# Mutating a minibinder against a DsrE family protein

The target is a DsrE family protein from Pseudomonadota.

Target sequence: MEMLFVISTDQGGEILAPLAHACIRKGIMWGCFFTNDGVRLLADSSIRSLMDAAKPALACEHSWQRFMAGESCPVELGSQTSHSALLASAARVVTI

Starting binder sequence: MKKIKLEYSKELKNVRLKKAKVFEVTIDGKNYIVFITKDGKVYVFDEDTLDILEAEEYEIIED

Predicted structure:
């Protein structure tokens, strides 16, 4: 994986979107991990559509249950082990 | 017209952009995305190379 976005705030959509578009245009392998308040961004349809191109897109299960309980998660739910594996595989990490 | 002059910069592998202000700029036909964090640091993302640079000295010029 060349680029990993770790999204931890609910205000990071304006940061994530242009970066993800650039990754898609260049055809690199990129992924996202949503945690804490960042899981709220998955309610945004423009963010959801970008996640189709991420390999992978994961949301922290604990954070989803805390902030988005009762909502269907549009991406795979992951653990701390999943997060650690993504961090270990990424050449670059951007925390948003 | 928005411009940014970079006096010094360095390439980063890990960066935090939490709560940054974002704007797009074009310099000599090349597109960049500029992030200004609340602590006043400036980061520049090169849309062609996907490099993330920390601006050590800069000037932002707006029309």
């Amino acid at each position: 994986m060349e680029m990993l976005f770790v999204i931890s705030t609910d205000q990071g959509g304006e940061i994530l979107a242009p970066l993800a578009h650039a990754c898609i245009r260049k055809g690199i392998m990129w992924g996202c991990f949503f945690t804490n308040d960042g899981v709220r961004l998955l309610a945004d349809s423009s963010i959801r559509s970008l996640m189709d191109a991420a390999k992978p897109a994961l949301a922290c299960e604990h954070s989803w249950q805390r902030f988005m309980a009762g909502e269907s998660c549009p991406v795979e739910l992951g653990s701390q082990t999943s997060h650690s594996a993504l961090l270990a595989s990424a050449a670059r990490v951007v925390t948003i | 017209m928005k411009k940014i002059k970079l006096e010094y910069s360095k390439e980063l592998k890990n960066v935090r952009l939490k709560k940054a202000k974002v704007f797009e700029v074009t310099i000599d036909g090349k597109n960049y995305i500029v992030f200004i964090t609340k602590d006043g640091k400036v980061y520049v993302f090169d849309e062609d190379t996907l490099d993330i640079l920390e601006a050590e000295e800069y000037e932002i010029i707006e029309d």

All structures and binding changes here came from a computational model judging predicted interfaces, and none was measured.

## Step 1: Asn14→Ser/Val25→Ala/Leu50→Met

Relative to the starting binder, Asn14→Ser/Val25→Ala/Leu50→Met strengthened the predicted association with the target. Of these binder strand positions, only 50 was well engaged. Leu50 had rested against the target's Ala22, Lys26 and Ile28, while the flexible Met50 reached Cys23 in place of Ala22 and kept the backbone hydrogen bond to the target's Arg92. The binder's Glu47 picked up the contact with Ala22.

Position 14 only grazed the target's Val93 before and after, and position 25 had no lasting contact. The gain could not be assigned to any one mutation, and all three entered the template, the best design so far.

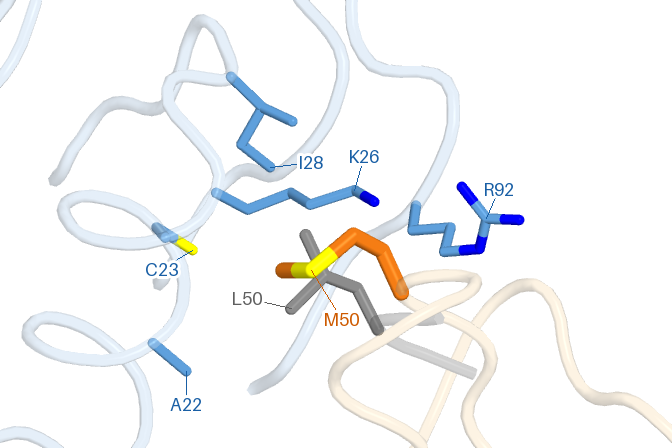
Leu50→Met beside the target's Ala22, Cys23, Lys26, Ile28 and Arg92, with the old side chain in gray, the new one in orange and target residues in blue. These views use one predicted model apiece and draw its polar contacts as dashes; some don't hold up in repeat predictions, and the text doesn't count them.

## Step 2: Lys13→Glu

With Lys13→Glu, the binder's predicted affinity stayed about where it was. This loop residue formed a backbone-to-backbone hydrogen bond with the target's Val93, and glutamate preserved it. Such a bond does not involve the side chain, which may be why reversing the charge mattered so little. The binder's Met50 also gained a contact with the target's Ala22, but the template kept Lys13.

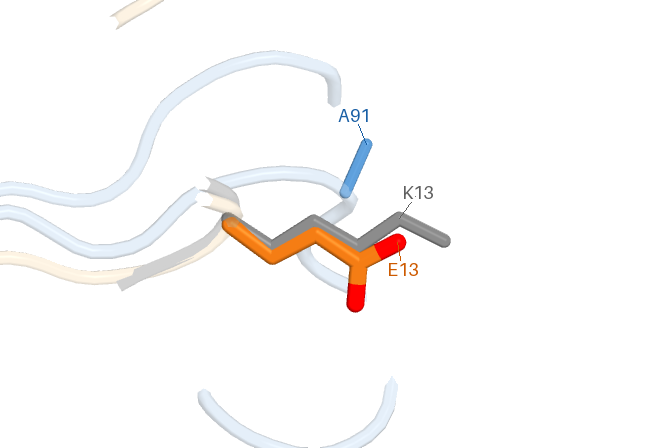
Lys13→Glu near the target's Ala91.

## Step 3: Ala20→Val

Giving the binder Ala20→Val produced no real change in modelled binding. Alanine in this loop had only brushed the target's Ile15, whereas the larger valine settled against it, and the binder's Ile33 gained a contact with the target's Leu19. Valine suited these nonpolar surroundings, but the added contact brought no clear benefit, so Ala20 stayed.

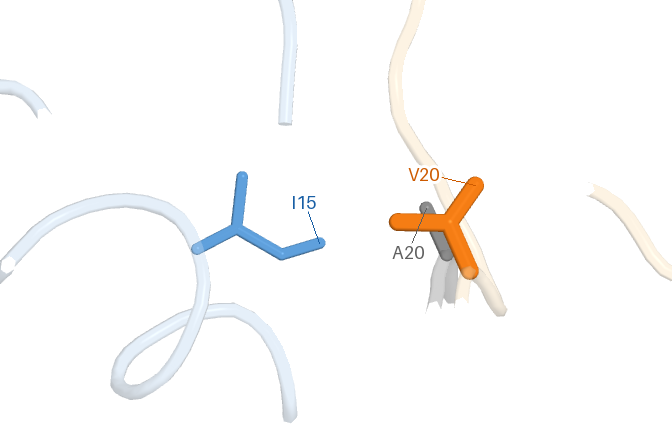
Ala20→Val next to the target's Ile15.

## Step 4: Met50→Leu

The model's guess was that Met50→Leu left binding essentially unchanged. Restoring leucine traded the target's Cys23 for Ala22 and preserved the contacts with Lys26, Ile28 and Arg92. Either hydrophobic side chain seemed adequate for this patch, suggesting that methionine alone did not account for the gain in step 1. The template retained Met50.

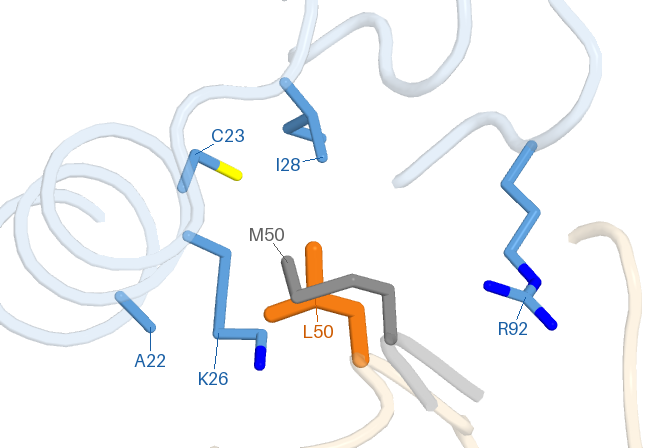
Met50→Leu among the target's Ala22, Cys23, Lys26, Ile28 and Arg92.

## Step 5: Phe45→Tyr

When Phe45→Tyr was introduced into the template, predicted binding was greatly weakened. Phenylalanine on this binder strand had touched the target's Met3 and Leu19; tyrosine touched Leu19 and Ala22. That modest shift did not explain so large a loss. One possibility is that the added hydroxyl sat in a greasy environment, giving up water without finding a hydrogen-bond partner. The mutation was dropped.

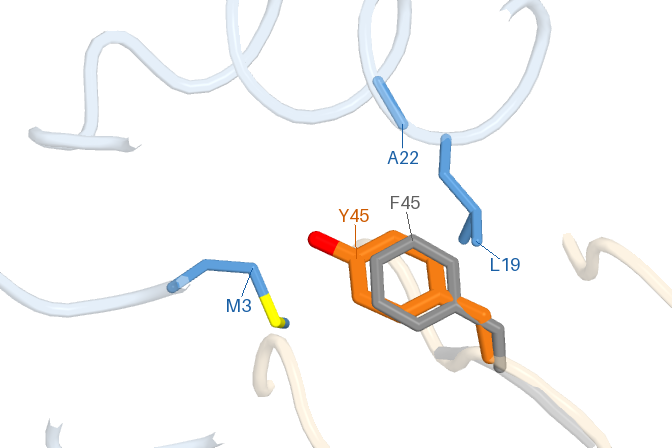
Phe45→Tyr with the target's Met3, Leu19 and Ala22.

## Step 6: Leu17→Arg

Relative to the template, Leu17→Arg sharply weakened the predicted association. This loop leucine had nestled against Ile15 on a target helix and Val94 on a target strand, while its backbone hydrogen-bonded to the target's Thr95. With arginine, the model could no longer place the binder reliably. A long, charged side chain was probably a poor match for the space between these hydrophobic residues, and Leu17 remained.

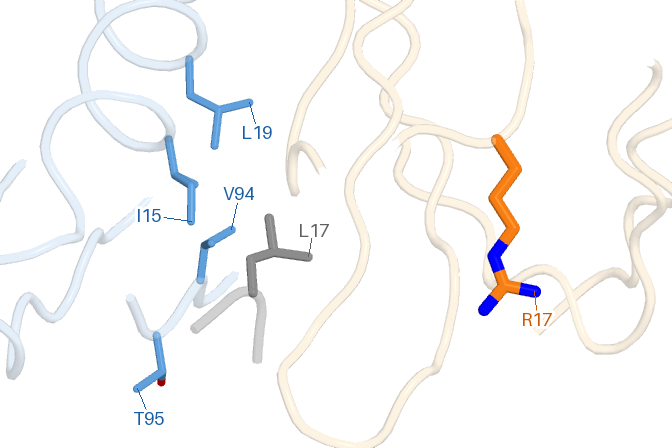
Leu17→Arg, overlaid on the earlier design's pose, with the target's Ile15, Leu19, Val94 and Thr95.

## Step 7: Val15→Glu/Glu47→Asp

With Val15→Glu/Glu47→Asp, predicted affinity fell steeply. The binder's Val15 had lain along a target strand, forming backbone hydrogen bonds with Val93 and Thr95 and leaning its side chain on Val94. Glu47, in a binder loop, had touched the target's Ala22 and formed a salt bridge with its Arg25.

The variant had no trustworthy binding arrangement. Glutamate may have put a charge against a nonpolar surface, and the shorter aspartate may have struggled to reach Arg25. Their effects could not be separated, and neither was kept.

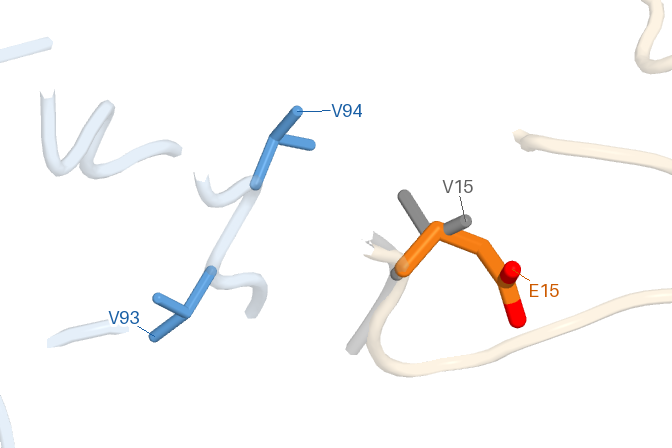
Val15→Glu beside the target's Val93 and Val94.

## Step 8: Ser14→Leu/Phe35→Asp/Glu47→Lys

Giving the binder Ser14→Leu/Phe35→Asp/Glu47→Lys resulted in a large loss of modelled binding. Ser14 had been marginal to the interface, but Phe35, on a binder strand, had covered the target's Ile15 and Leu19. Aspartate replaced that broad nonpolar ring with a small charged group, while lysine put a positive charge where Glu47 had paired with the target's Arg25.

Either change could plausibly have done harm, though the position of the bound variant was too uncertain to read new contacts. All three were discarded.

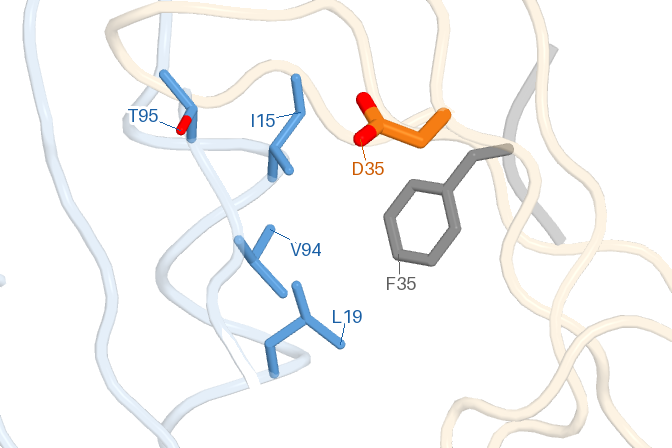
Phe35→Asp, overlaid on the earlier design's pose, with the target's Ile15, Leu19, Val94 and Thr95.

## Step 9: Lys38→Pro

The model's guess was that Lys38→Pro strengthened binding. Neither residue at this binder loop position made lasting contact with the target, so the contacts offered no explanation. Proline restricts the backbone and may have steadied the loop in a useful shape. Pro38 joined the template.

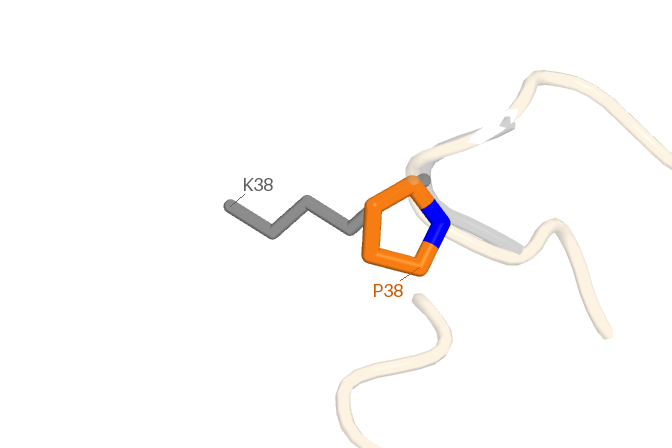
Lys38→Pro, with no target residue close enough to be drawn.

## Step 10: Phe45→Ile

When Phe45→Ile was introduced, predicted binding was left essentially unchanged. In this template Phe45 touched the target's Leu19 and Ala22, and isoleucine retained only Leu19. The binder's Ile33 also reached Leu19, and its Ser14 drew closer to the target's Val93. At the target's Lys26, the binder's Asp48 exchanged a hydrogen bond for a packing contact, and Met50 lost touch.

Set beside tyrosine, this suggested that position 45 needed a nonpolar side chain more than an aromatic ring. The template kept Phe45.

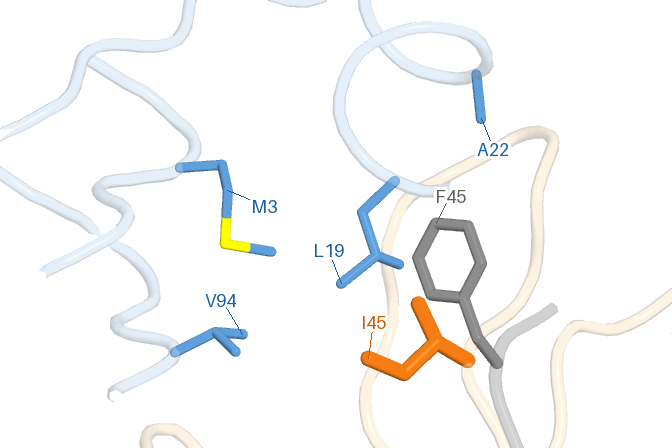
Phe45→Ile with the target's Met3, Leu19, Ala22 and Val94.

## Step 11: Ala20→Phe

Relative to the template, Ala20→Phe greatly weakened the predicted association. Alanine had grazed the target's Ile15, but the much larger ring found no stable contact. The binder's Lys18, Val22 and Phe45 lost their contacts with the target's Thr9, Ile15 and Ala22, respectively. A new salt bridge from the binder's Lys19 to the target's Glu14, and a closer approach of its Ser14 to the target's Val93, did not compensate.

Since valine had been tolerated, the likely problem was bulk that shifted the loop and its neighbors. Ala20 stayed.

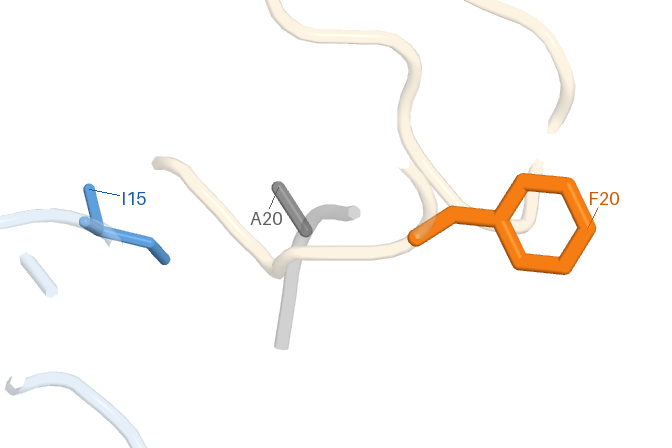
Ala20→Phe near the target's Ile15.

## Step 12: Lys13→Gln/Arg16→Asn

With Lys13→Gln/Arg16→Asn, predicted affinity rose. Gln13 kept the backbone hydrogen bond to the target's Val93, and strand residue Asn16, like the arginine before it, only skimmed the target's Thr95. The new contact appeared elsewhere, between the binder's Ile52 and the target's Met3.

Both mutations removed positive charge from the segment running past the target's Arg92, which might have helped, although glutamate at 13 had made no difference earlier. The cause remained uncertain, and the pair was carried forward together.

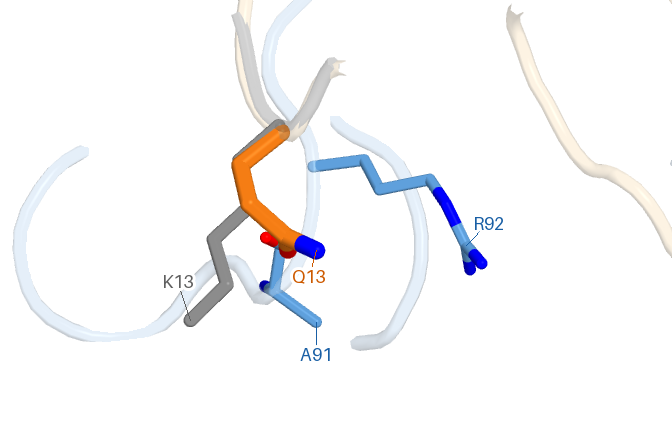
Lys13→Gln beside the target's Ala91 and Arg92.

## Step 13: Lys18→Glu/Lys19→Arg/Ile52→Tyr

Giving the binder Lys18→Glu/Lys19→Arg/Ile52→Tyr led to a large loss of modelled binding. In the loop, Glu18 kept lysine's hydrogen bond to the target's Ser8 and its contacts with Thr9 and Ile96, but lost Thr95. Position 19 stayed at the fringe of the target's Gln11 and Ile15. On the binder's last strand, the bulkier Tyr52 left the target's Met3 and merely brushed Arg92 and Val93.

The binder's Glu11 also lost its salt bridge to Arg92, and its Val22 and Phe45 let go of the target's Ile15 and Ala22. Despite new hydrophobic contacts with the target's Leu19 and Val94, the interface appeared to have shifted into a poorer fit. No single mutation could be blamed, and none was kept.

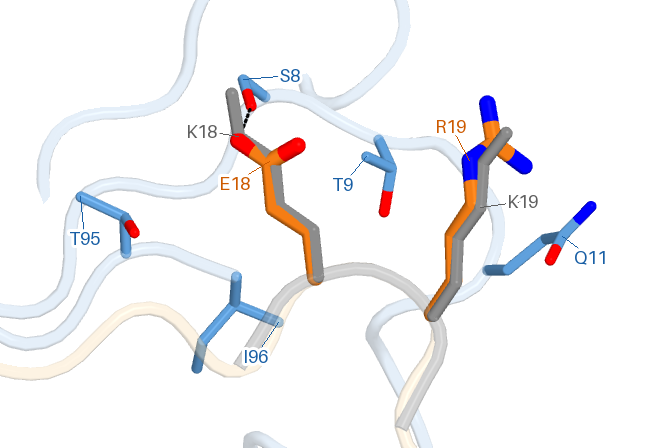
Lys18→Glu/Lys19→Arg with the target's Ser8, Thr9, Gln11, Thr95 and Ile96.

## Step 14: Gln13→Lys/Asp51→Gln/Ile52→Leu

The model's guess was that Gln13→Lys/Asp51→Gln/Ile52→Leu weakened binding. Lys13 preserved the backbone bond to the target's Val93. Asp51 had formed a salt bridge with the target's Arg92, whereas neutral glutamine held no lasting contact, and Leu52 lay against the target's Arg92 and Val94 instead of Met3. Losing either the charge pair or the Met3 contact might have mattered, as might undoing part of step 12. The template was unchanged.

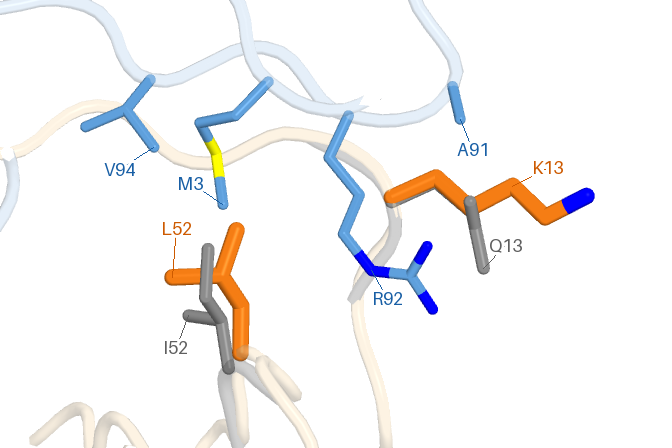
Gln13→Lys/Ile52→Leu with the target's Met3, Ala91, Arg92 and Val94.

## Step 15: Ala20→Met/Phe45→Leu/Glu47→Arg

When Ala20→Met/Phe45→Leu/Glu47→Arg was introduced, predicted binding was severely weakened, and the model found no dependable placement for the binder. Methionine added bulk near the target's Ile15, and leucine removed the ring that had touched its Leu19 and Ala22. Arginine replaced the negative partner of the target's Arg25 with a like charge.

Given the earlier tolerance for isoleucine at 45, crowding at 20 and repulsion at 47 seemed likelier causes, though neither was isolated. None of these mutations was carried forward.

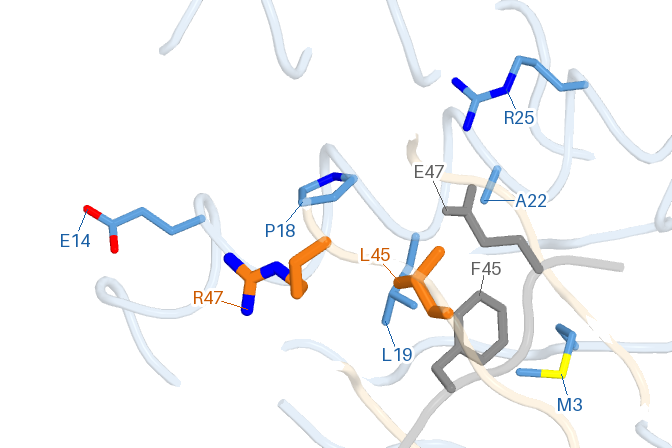
Phe45→Leu/Glu47→Arg with the target's Met3, Glu14, Pro18, Leu19, Ala22 and Arg25.

## Step 16: Ile52→Leu

Relative to the template, Ile52→Leu weakened the predicted association. Isoleucine had rested on the target's Met3, while leucine only grazed its Arg92 and Val94. The binder's Asp51 lost its salt bridge to Arg92, and its Glu47 lost contact with the target's Ala22.

The two side chains are the same size, so shape probably mattered: isoleucine branches closer to the backbone and favors strands. This mutation alone could have accounted for the decline in step 14. Ile52 stayed.

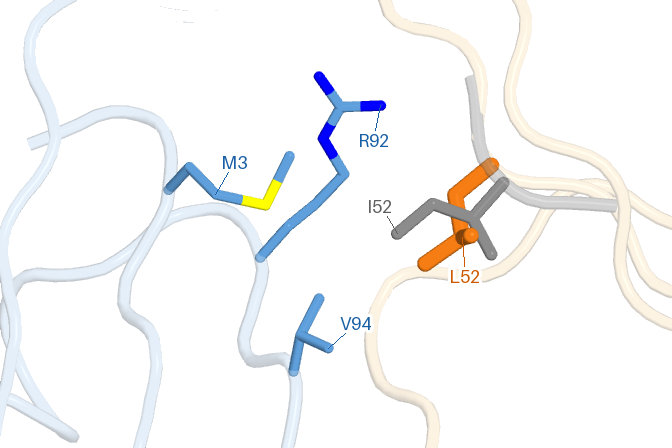
Ile52→Leu with the target's Met3, Arg92 and Val94.

## What this target wants from a binder

The best design was the template from step 12, carrying Lys13→Gln/Asn14→Ser/Arg16→Asn/Val25→Ala/Lys38→Pro/Leu50→Met. It had a confidently modelled interface and was predicted to bind far better than the starting design.

Final binder sequence: MKKIKLEYSKELQSVNLKKAKVFEATIDGKNYIVFITPDGKVYVFDEDTMDILEAEEYEIIED

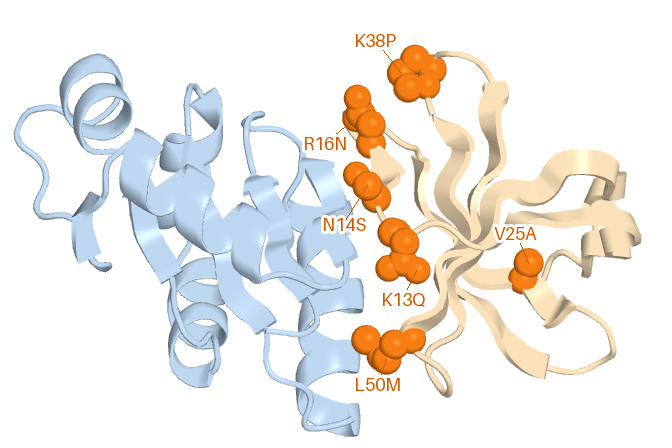
The final complex, with the target in pale blue, the binder in pale orange and side chains that differ from the start as orange spheres.

The predictions favored a binder that paired its backbone with the target's Val93 and Thr95 through positions 13, 15 and 17. Position 13 accepted different polar side chains, while the nonpolar Val15 and Leu17 covered the target's Val94. Next door, the binder's Lys18 reached the target's Ser8, Thr9 and Ile96.

They also favored hydrophobic cover for the target helix bearing Ile15, Pro18, Leu19 and Ala22, supplied by the binder's Leu17, Val22, Ile33, Phe35 and Phe45. Isoleucine served about equally at 45, as did leucine or methionine at 50, while isoleucine was preferred over leucine at 52, against the target's Met3. Around this core, the best design kept acidic partners for the target's arginines: Glu47 for Arg25, and Glu11 and Asp51 for Arg92. Away from direct contact, proline was favored at binder position 38.

The predictions argued against arginine at binder position 17, tyrosine at 45 and a residue as bulky as phenylalanine at 20. Charges at 15 or 35 and replacements for Glu47 also looked risky, though these appeared only in combination with other mutations.